# A nanobody against a helical face of a Rhodospirillaceae GTP-binding protein

The surface this nanobody covers is mostly helical. One long helix presents a strip of alanine, methionine and leucine, with acidic side chains at one end and an arginine along its edge. A neighbouring helix and its adjoining loop add a histidine and another aspartate. The target is a GTP-binding protein from a Rhodospirillaceae bacterium.

Target sequence: MGTHHDLAQDFPELKDDIHAMKMADAHFRRLAEEYEAVCKELHRAQDGAGVMDDAHAEELKKQRVTLKDDLFAMLRLHQAAQQKAAV

Starting nanobody: QVQLVESGGGLVQAGDSLRLSCAASGRTDSIRVMGWFRQAPGKERERVASIFVPGGRIDYADSVKGRFTISRDNAKRTLYLQMNTLKPEDTAVYYCAAYTFSGDVYWGQGTQVTVSS

This is the structural model for those sequences.
Amino acid sequence: MGTHHDLAQDFPELKDDIHAMKMADAHFRRLAEEYEAVCKELHRAQDGAGVMDDAHAEELKKQRVTLKDDLFAMLRLHQAAQQKAAV
Amino acid sequence: QVQLVESGGGLVQAGDSLRLSCAASGRTDSIRVMGWFRQAPGKERERVASIFVPGGRIDYADSVKGRFTISRDNAKRTLYLQMNTLKPEDTAVYYCAAYTFSGDVYWGQGTQVTVSS
Repeated sequence: MGTHHDLAQDFPELKDDIHAMKMADAHFRRLAEEYEAVCKELHRAQDGAGVMDDAHAEELKKQRVTLKDDLFAMLRLHQAAQQKAAV
Repeated sequence: QVQLVESGGGLVQAGDSLRLSCAASGRTDSIRVMGWFRQAPGKERERVASIFVPGGRIDYADSVKGRFTISRDNAKRTLYLQMNTLKPEDTAVYYCAAYTFSGDVYWGQGTQVTVSS
């Protein structure tokens, strides 16, 4: 399994919102790219390359959790803001 | 269970400054993200600036970078937006928002900012 996760795979029900946010918000796009890079790096280590020590892996896992939570918060705030725009 | 009350809006001239405040009460320890949004008539409510509680990450919309500054006081119960070099296109109702660790979103009732040319 040489696959890596992106944000849309983690939140498939939010795929359209993720696309809209990536197009509309440069900071969201940058943060989503950081998340994908961390996921890819962790996935390579799991596939047995053996190039990552335990301390670095734990740091990346903490970064992955924080990035995922921040991105989800941005998506939820975006959805809430869109609901208020319906006049 | 979070209440947000904005203040500090008003009518100003282009080039002026304003500082908005958002007083938070209730279960403020549950707040994950705070931010400012704005909505001009006939437009979508758009993100202006955010503060993320873990790590203290601060983000700005491109249209306000270098002019607006988001901050919180040491007690973390009041959110501020310092708005410098105001332009007519900054005219909007400004809303304070909070996203909680439980996944809920709370909004204030808004404060009007009007910038005349």

All structures here are models, and every effect on binding comes from a calculation rather than an experiment. Residues are numbered sequentially along each chain, not by an antibody scheme.

In the starting model, the binder's R32 and R57 form salt bridges with target D70, while its F52 lies against target D70 and M74. Binder V33, F37, Y99 and V105 surround target L77, and the framework's W107 covers target A80, A81 and K84. Each variant is made from the best design so far, the incumbent, and compared with it.

## Variant 1: V33→F, D59→L, Y99→Q

With V33→F in CDR1, D59→L in CDR2 and Y99→Q in CDR3, computed binding goes down sharply. In the incumbent, V33 touches target L77, D59 hydrogen-bonds to target H27, and Y99 covers target A73, R76 and L77. The variant cannot be placed reliably, so its contacts are unknown. Crowding by phenylalanine, a lost hydrogen bond or the missing tyrosine ring could each contribute.

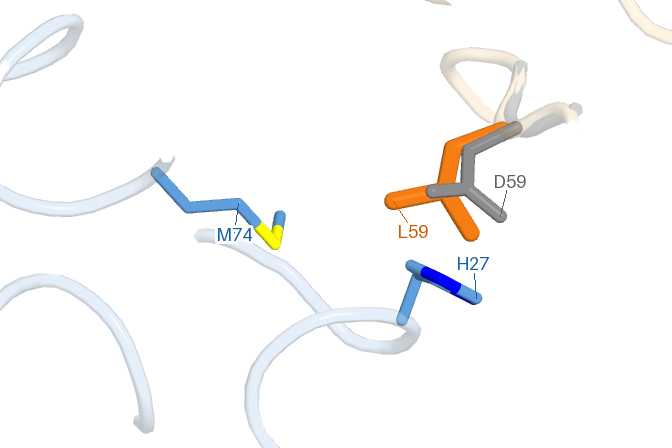
D59→L near target H27 and M74, with the variant laid onto the earlier design's pose, the old side chain gray, the new one orange and target residues blue. Throughout, dashed lines are the polar contacts of just the one model drawn; the text follows the consensus of the predictions, so the two can differ.

## Variant 2: R57→Y

The single CDR2 mutation R57→Y ranks far worse. It removes a salt bridge to target D70, and no dependable binding mode emerges. Tyrosine offers bulk and a hydroxyl but no positive charge, which suggests that arginine's pairing with this carboxylate helps anchor the binder.

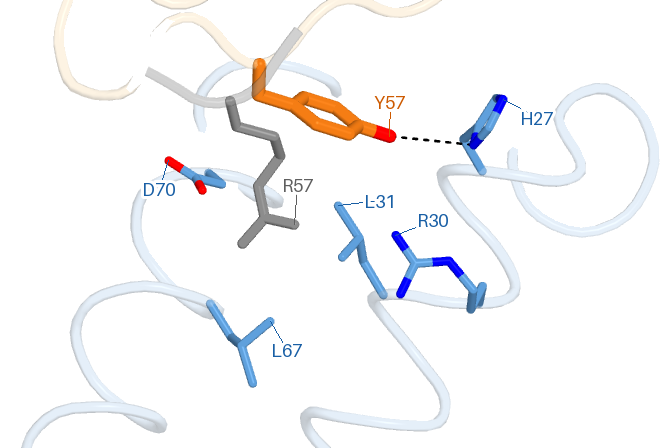
R57→Y among target H27, R30, L31, L67 and D70.

## Variant 3: R32→M, D59→L, Y99→F, V105→E

Combining R32→M, D59→L, Y99→F and V105→E greatly reduces predicted binding. Methionine cannot replace R32's salt bridge to target D70, nor leucine the hydrogen bond to target H27. Glutamate also brings charge to where V105 meets nonpolar target L77 and A80. The modelled complex is too uncertain to separate these possible costs.

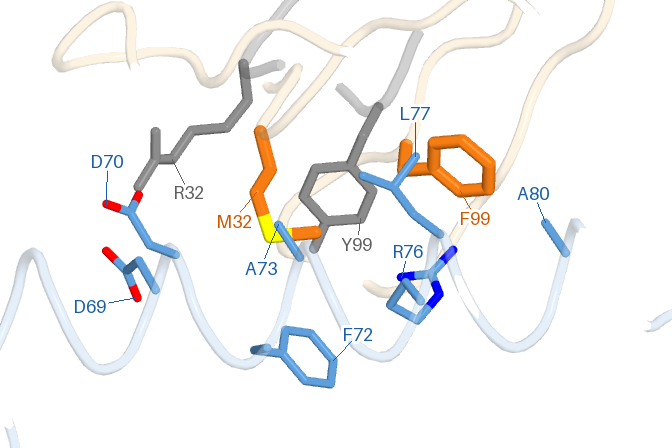
Y99→F and R32→M along the target helix from D69 to A80.

## Variant 4: R32→K, F52→V, Y99→D

The variant carrying R32→K, F52→V and Y99→D comes out far behind in the prediction. Lysine keeps the charge near target D70, but the rings covering target M74 and L77 are both gone. Lost nonpolar burial is a plausible cause, though there is no trustworthy structure to check it against.

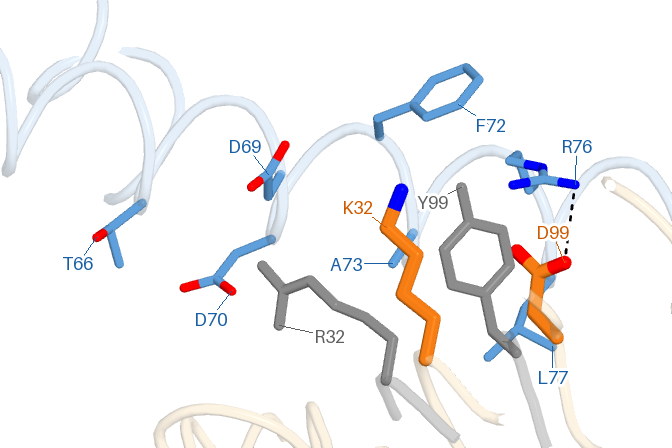
Y99→D and R32→K with target residues including D69, D70, R76 and L77.

## Variant 5: R32→N, F52→M, V105→D

Together, R32→N, F52→M and V105→D underperform badly in silico, and the starting design remains the incumbent. The binder's position is unresolved. It gives up a positive charge at target D70, trades a rigid ring for a flexible chain at target M74, and brings a carboxylate toward target L77. Any of these could be responsible.

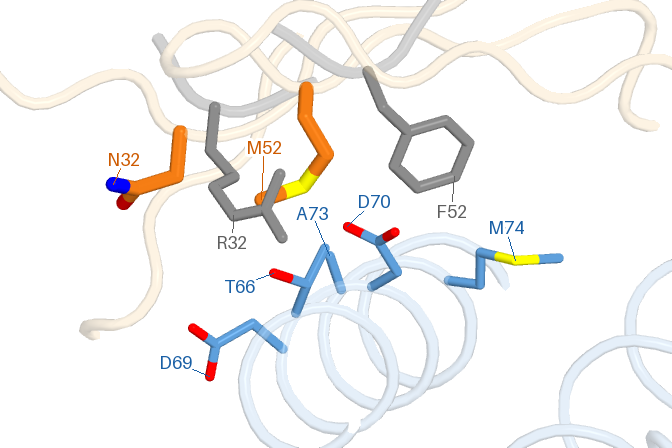
F52→M and R32→N beside target T66, D69, D70, A73 and M74.

## Variant 6: G55→T

G55→T in CDR2 ranks better and is carried forward. Glycine has no persistent contact here, whereas threonine just grazes target T66 and D70. A small polar side chain may suit this polar rim or steady the loop, but such light contact explains the gain only partly.

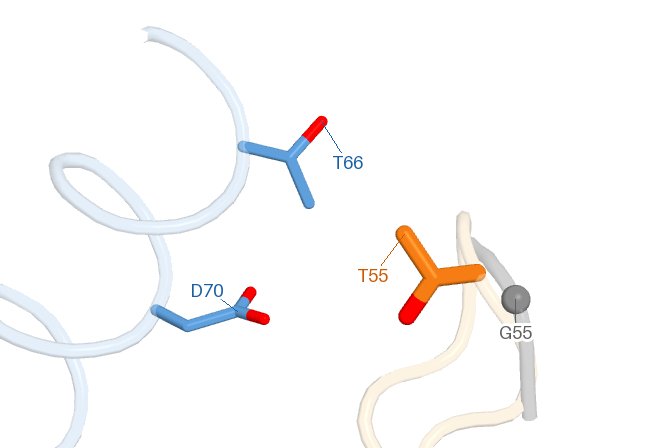
G55→T next to target T66 and D70.

## Variant 7: G103→A

G103→A in CDR3 leaves predicted binding essentially unchanged and is not kept. In the current incumbent, G103 has no stable contact. Alanine makes a backbone hydrogen bond to target R76, but binder R57 loses its contact with target L31, so the effects may cancel.

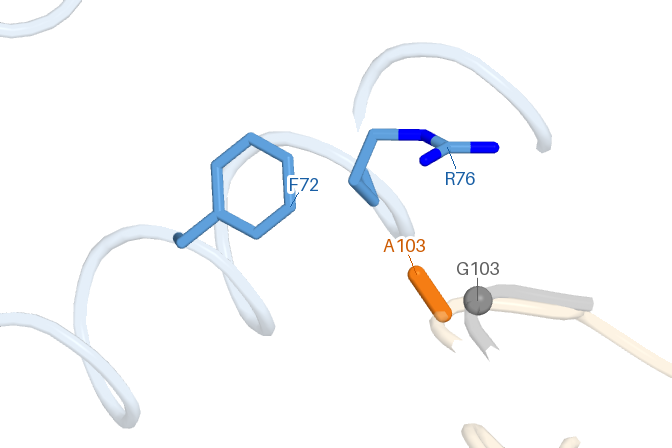
G103→A beside target F72 and R76.

## Variant 8: V33→A, T55→S, Y99→M

Computed binding goes up with V33→A, T55→S and Y99→M, and this variant becomes the incumbent. S55 hydrogen-bonds to target D70, which threonine only brushed. M99 keeps tyrosine's contacts with target A73 and R76 and reaches F72 instead of L77. A33 retreats to a light touch on target A73 and L77.

Nearby, binder F52 gains target A73 and binder V105 gains target R76, while binder R47 loses target M74. The slimmer side chains may let the loops settle against the helix, but no single mutation can take the credit.

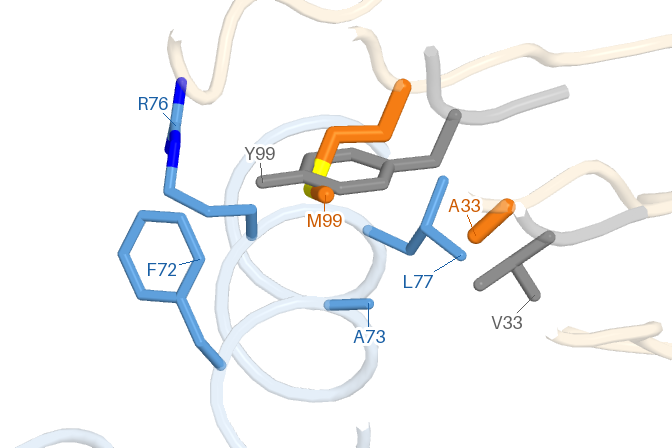
Y99→M and V33→A facing target F72, A73, R76 and L77.

## Variant 9: G103→A

On the new incumbent, G103→A ranks about the same, so glycine stays. The backbone hydrogen bond to target R76 persists, and alanine adds contact with target F72 and R76. Binder M99 meanwhile loses target F72, so this looks more like an exchange of contacts than a net gain.

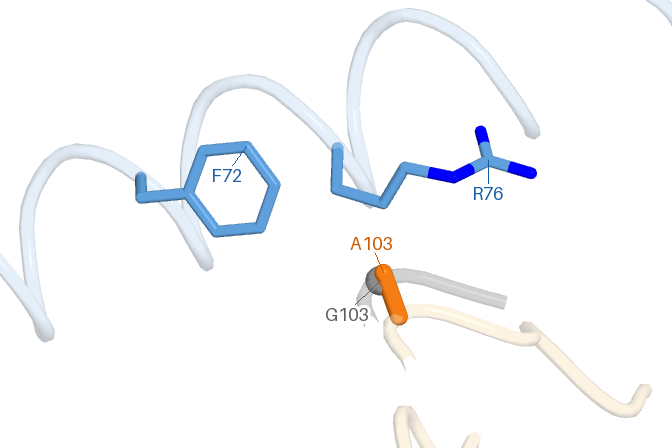
G103→A with target F72 and R76.

## Variant 10: A33→L

A33→L alone sends computed binding steeply down. Alanine sits just within reach of target A73 and L77, and with leucine no convincing complex forms. Since valine is accommodated in the starting design, the likely problem is size: even a nonpolar surface cannot accept a hydrophobic side chain that has no room.

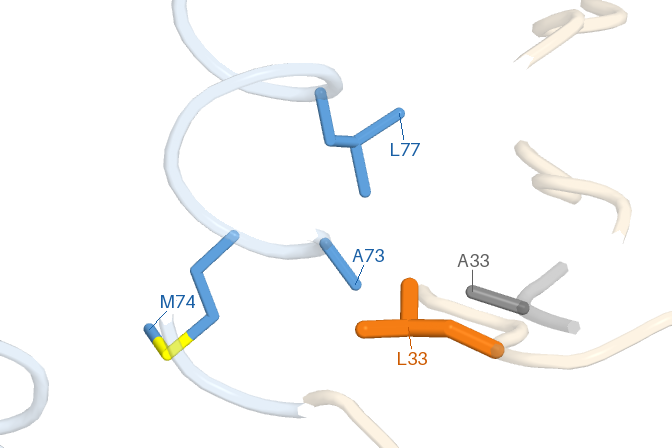
A33→L opposite target A73, M74 and L77.

## Variant 11: F52→I, S55→T, D59→S, V105→I

The set F52→I, S55→T, D59→S and V105→I ranks far worse. These fairly mild substitutions alter the ring over target D70, A73 and M74, the hydrogen-bond partners of target D70 and H27, and the fit against target R76, L77 and A80. Without a reliable model of the variant, the cause stays open.

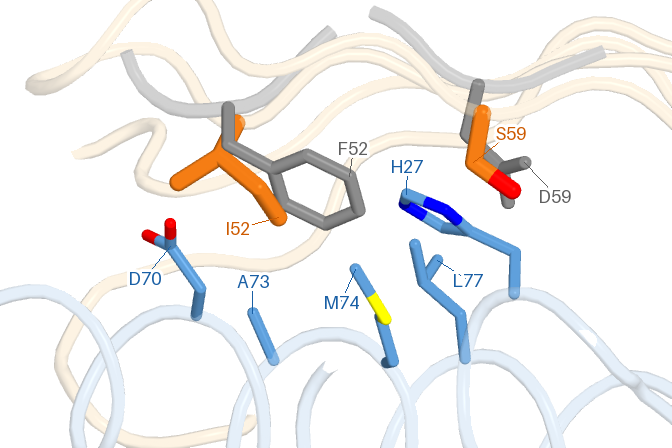
F52→I and D59→S near target H27, D70, A73, M74 and L77.

## Variant 12: F52→L, I58→T, A97→F, M99→E

Predicted binding is greatly reduced by F52→L, I58→T, A97→F and M99→E. In the incumbent, I58 only skims target H27, and A97 only skims target L77. Phenylalanine at 97 may overfill that space, while position 52 loses its ring and position 99 gains a charge. The binder's placement is too uncertain to say which matters.

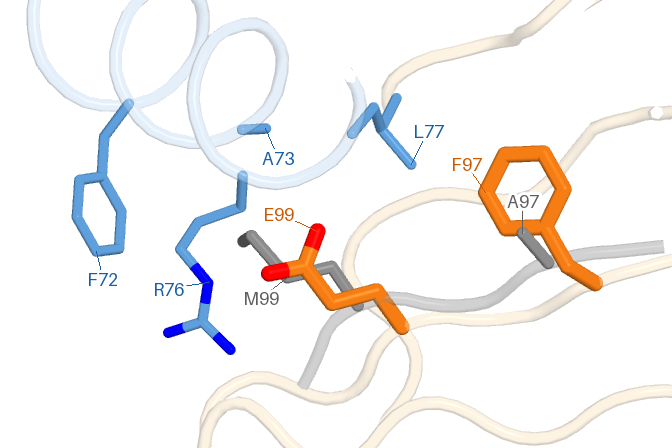
M99→E and A97→F by target F72, A73, R76 and L77.

## Variant 13: V53→I, M99→V, T100→V

With V53→I, M99→V and T100→V, the design comes out behind in the prediction. V99 touches target A73 and L77 but lacks methionine's reach to F72 and R76, and binder V105 loses target L77. Binder positions 53 and 100 make no lasting contact before or after. That points to the short, branched valine at 99, without isolating it.

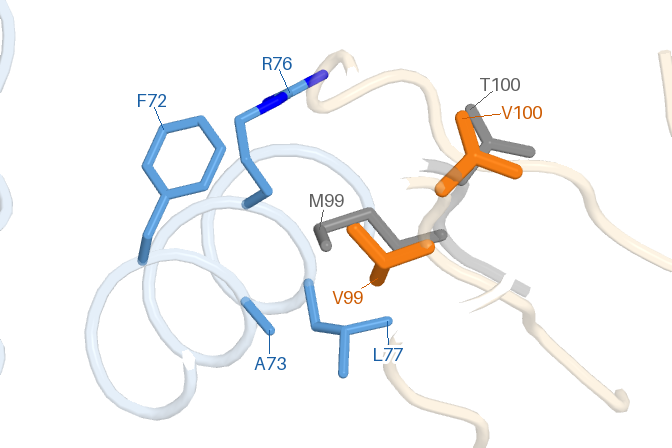
M99→V and T100→V with target F72, A73, R76 and L77.

## Variant 14: P54→R, M99→E, T100→V, F101→S

The combination of P54→R, M99→E, T100→V and F101→S is roughly level in silico and is not adopted. R54 reaches target T66 and forms a salt bridge with target D69, where proline had no regular partner. E99 touches target A73 and L77 but gives up F72 and R76, while binder R32 picks up target F72. Binder positions 100 and 101 stay clear of the interface. Gains at the acidic end may offset a loss at 99.

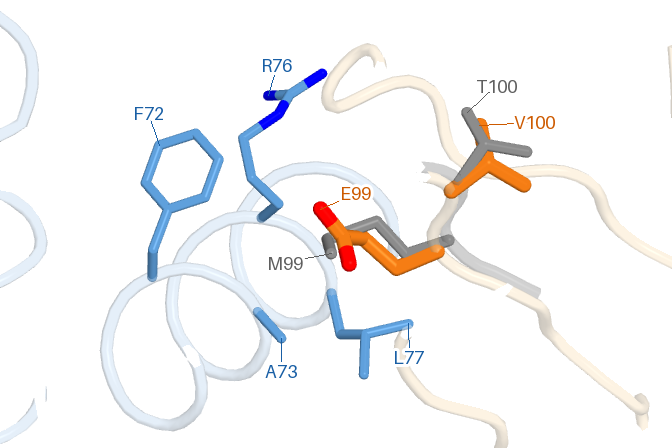
M99→E and T100→V alongside target F72, A73, R76 and L77.

## Variant 15: F52→M, R57→K, M99→I

Introducing F52→M, R57→K and M99→I gives a design that ranks far worse. The incumbent's R57 both pairs with target D70 and leans on target L31, and lysine may keep the charge without matching that geometry. Side-chain shape also changes at 52 and 99, both next to target A73. No well-defined complex is available to distinguish these effects.

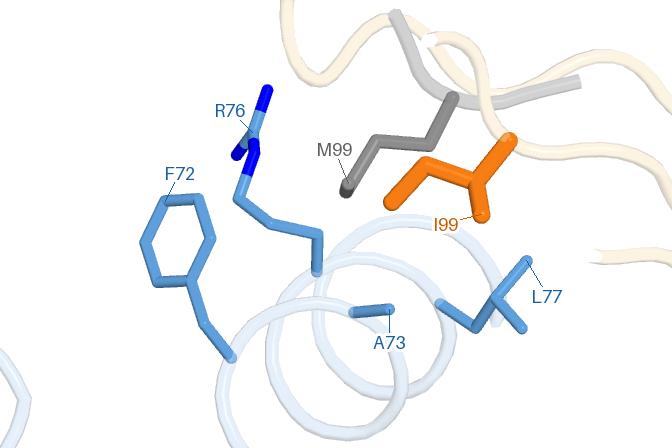
M99→I near target F72, A73, R76 and L77.

## Variant 16: V53→I, D59→S, T100→V, G103→A

With V53→I, D59→S, T100→V and G103→A, predicted binding is improved, and all four are kept. S59 preserves the hydrogen bond and packing with target H27 while removing a negative charge close to target D25. A103 retains the backbone hydrogen bond to target R76 and rests against target F72 and R76. This time binder M99 keeps target F72 and adds L77.

I53 and V100 make no consistent contact. Relief of charge repulsion is an attractive explanation, since G103→A alone was neutral, but the mutations may act together.

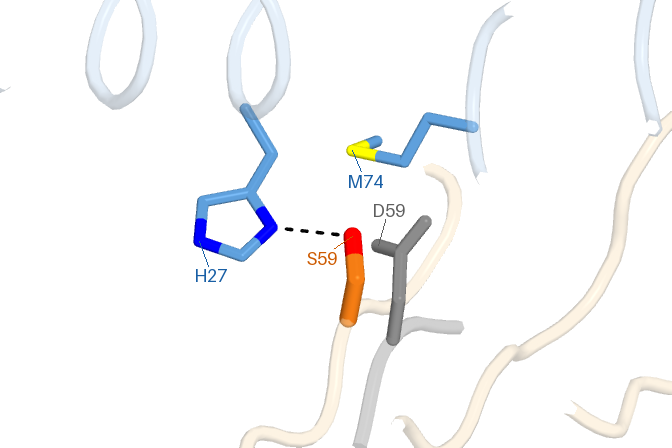
D59→S beside target H27 and M74.

## The resulting design

Variant 16 is the best overall and ranks far better than the start. It carries V33→A, V53→I, G55→S, D59→S, Y99→M, T100→V and G103→A, and its interface is modelled with confidence.

Final sequence: QVQLVESGGGLVQAGDSLRLSCAASGRTDSIRAMGWFRQAPGKERERVASIFIPSGRISYADSVKGRFTISRDNAKRTLYLQMNTLKPEDTAVYYCAAMVFSADVYWGQGTQVTVSS

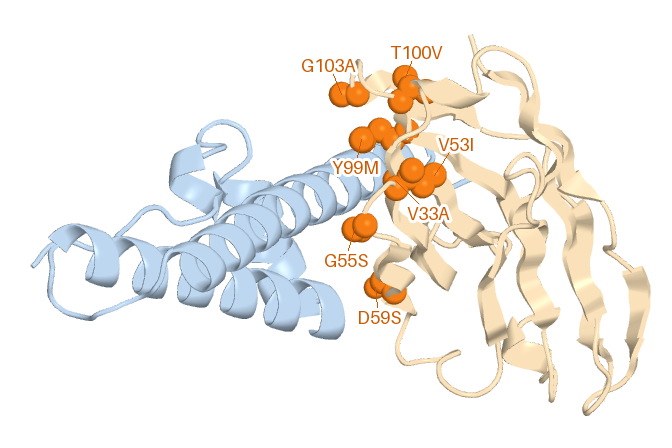
The whole final complex, with the target pale blue, the binder pale orange and side chains that differ from the start as orange spheres.

## What this target wants from a binder

At the acidic patches, the predictions favor arginines and small hydrogen-bonding residues. In the final model, binder R57 and S55 engage target D70, binder R32 pairs with target D69, and binder R47 pairs with target D25. Of these, only R57 is tested by a single mutation. At binder position 59, neutral serine holds target H27 without repelling D25.

Along the nonpolar strip, the predictions favor a close hydrophobic fit: an aromatic ring at binder position 52, a small residue at 33, flexible methionine at 99 and valine at 105, supported by framework F37 and W107. Glycine or alanine at 103 supplies a backbone hydrogen bond to target R76.

The changes they most clearly disfavor are leucine-sized bulk at binder position 33 and tyrosine in place of R57. Every variant that replaces binder R32, F52 or V105 also ranks far worse, although always alongside other mutations, so keeping those residues is the cautious reading of the predictions.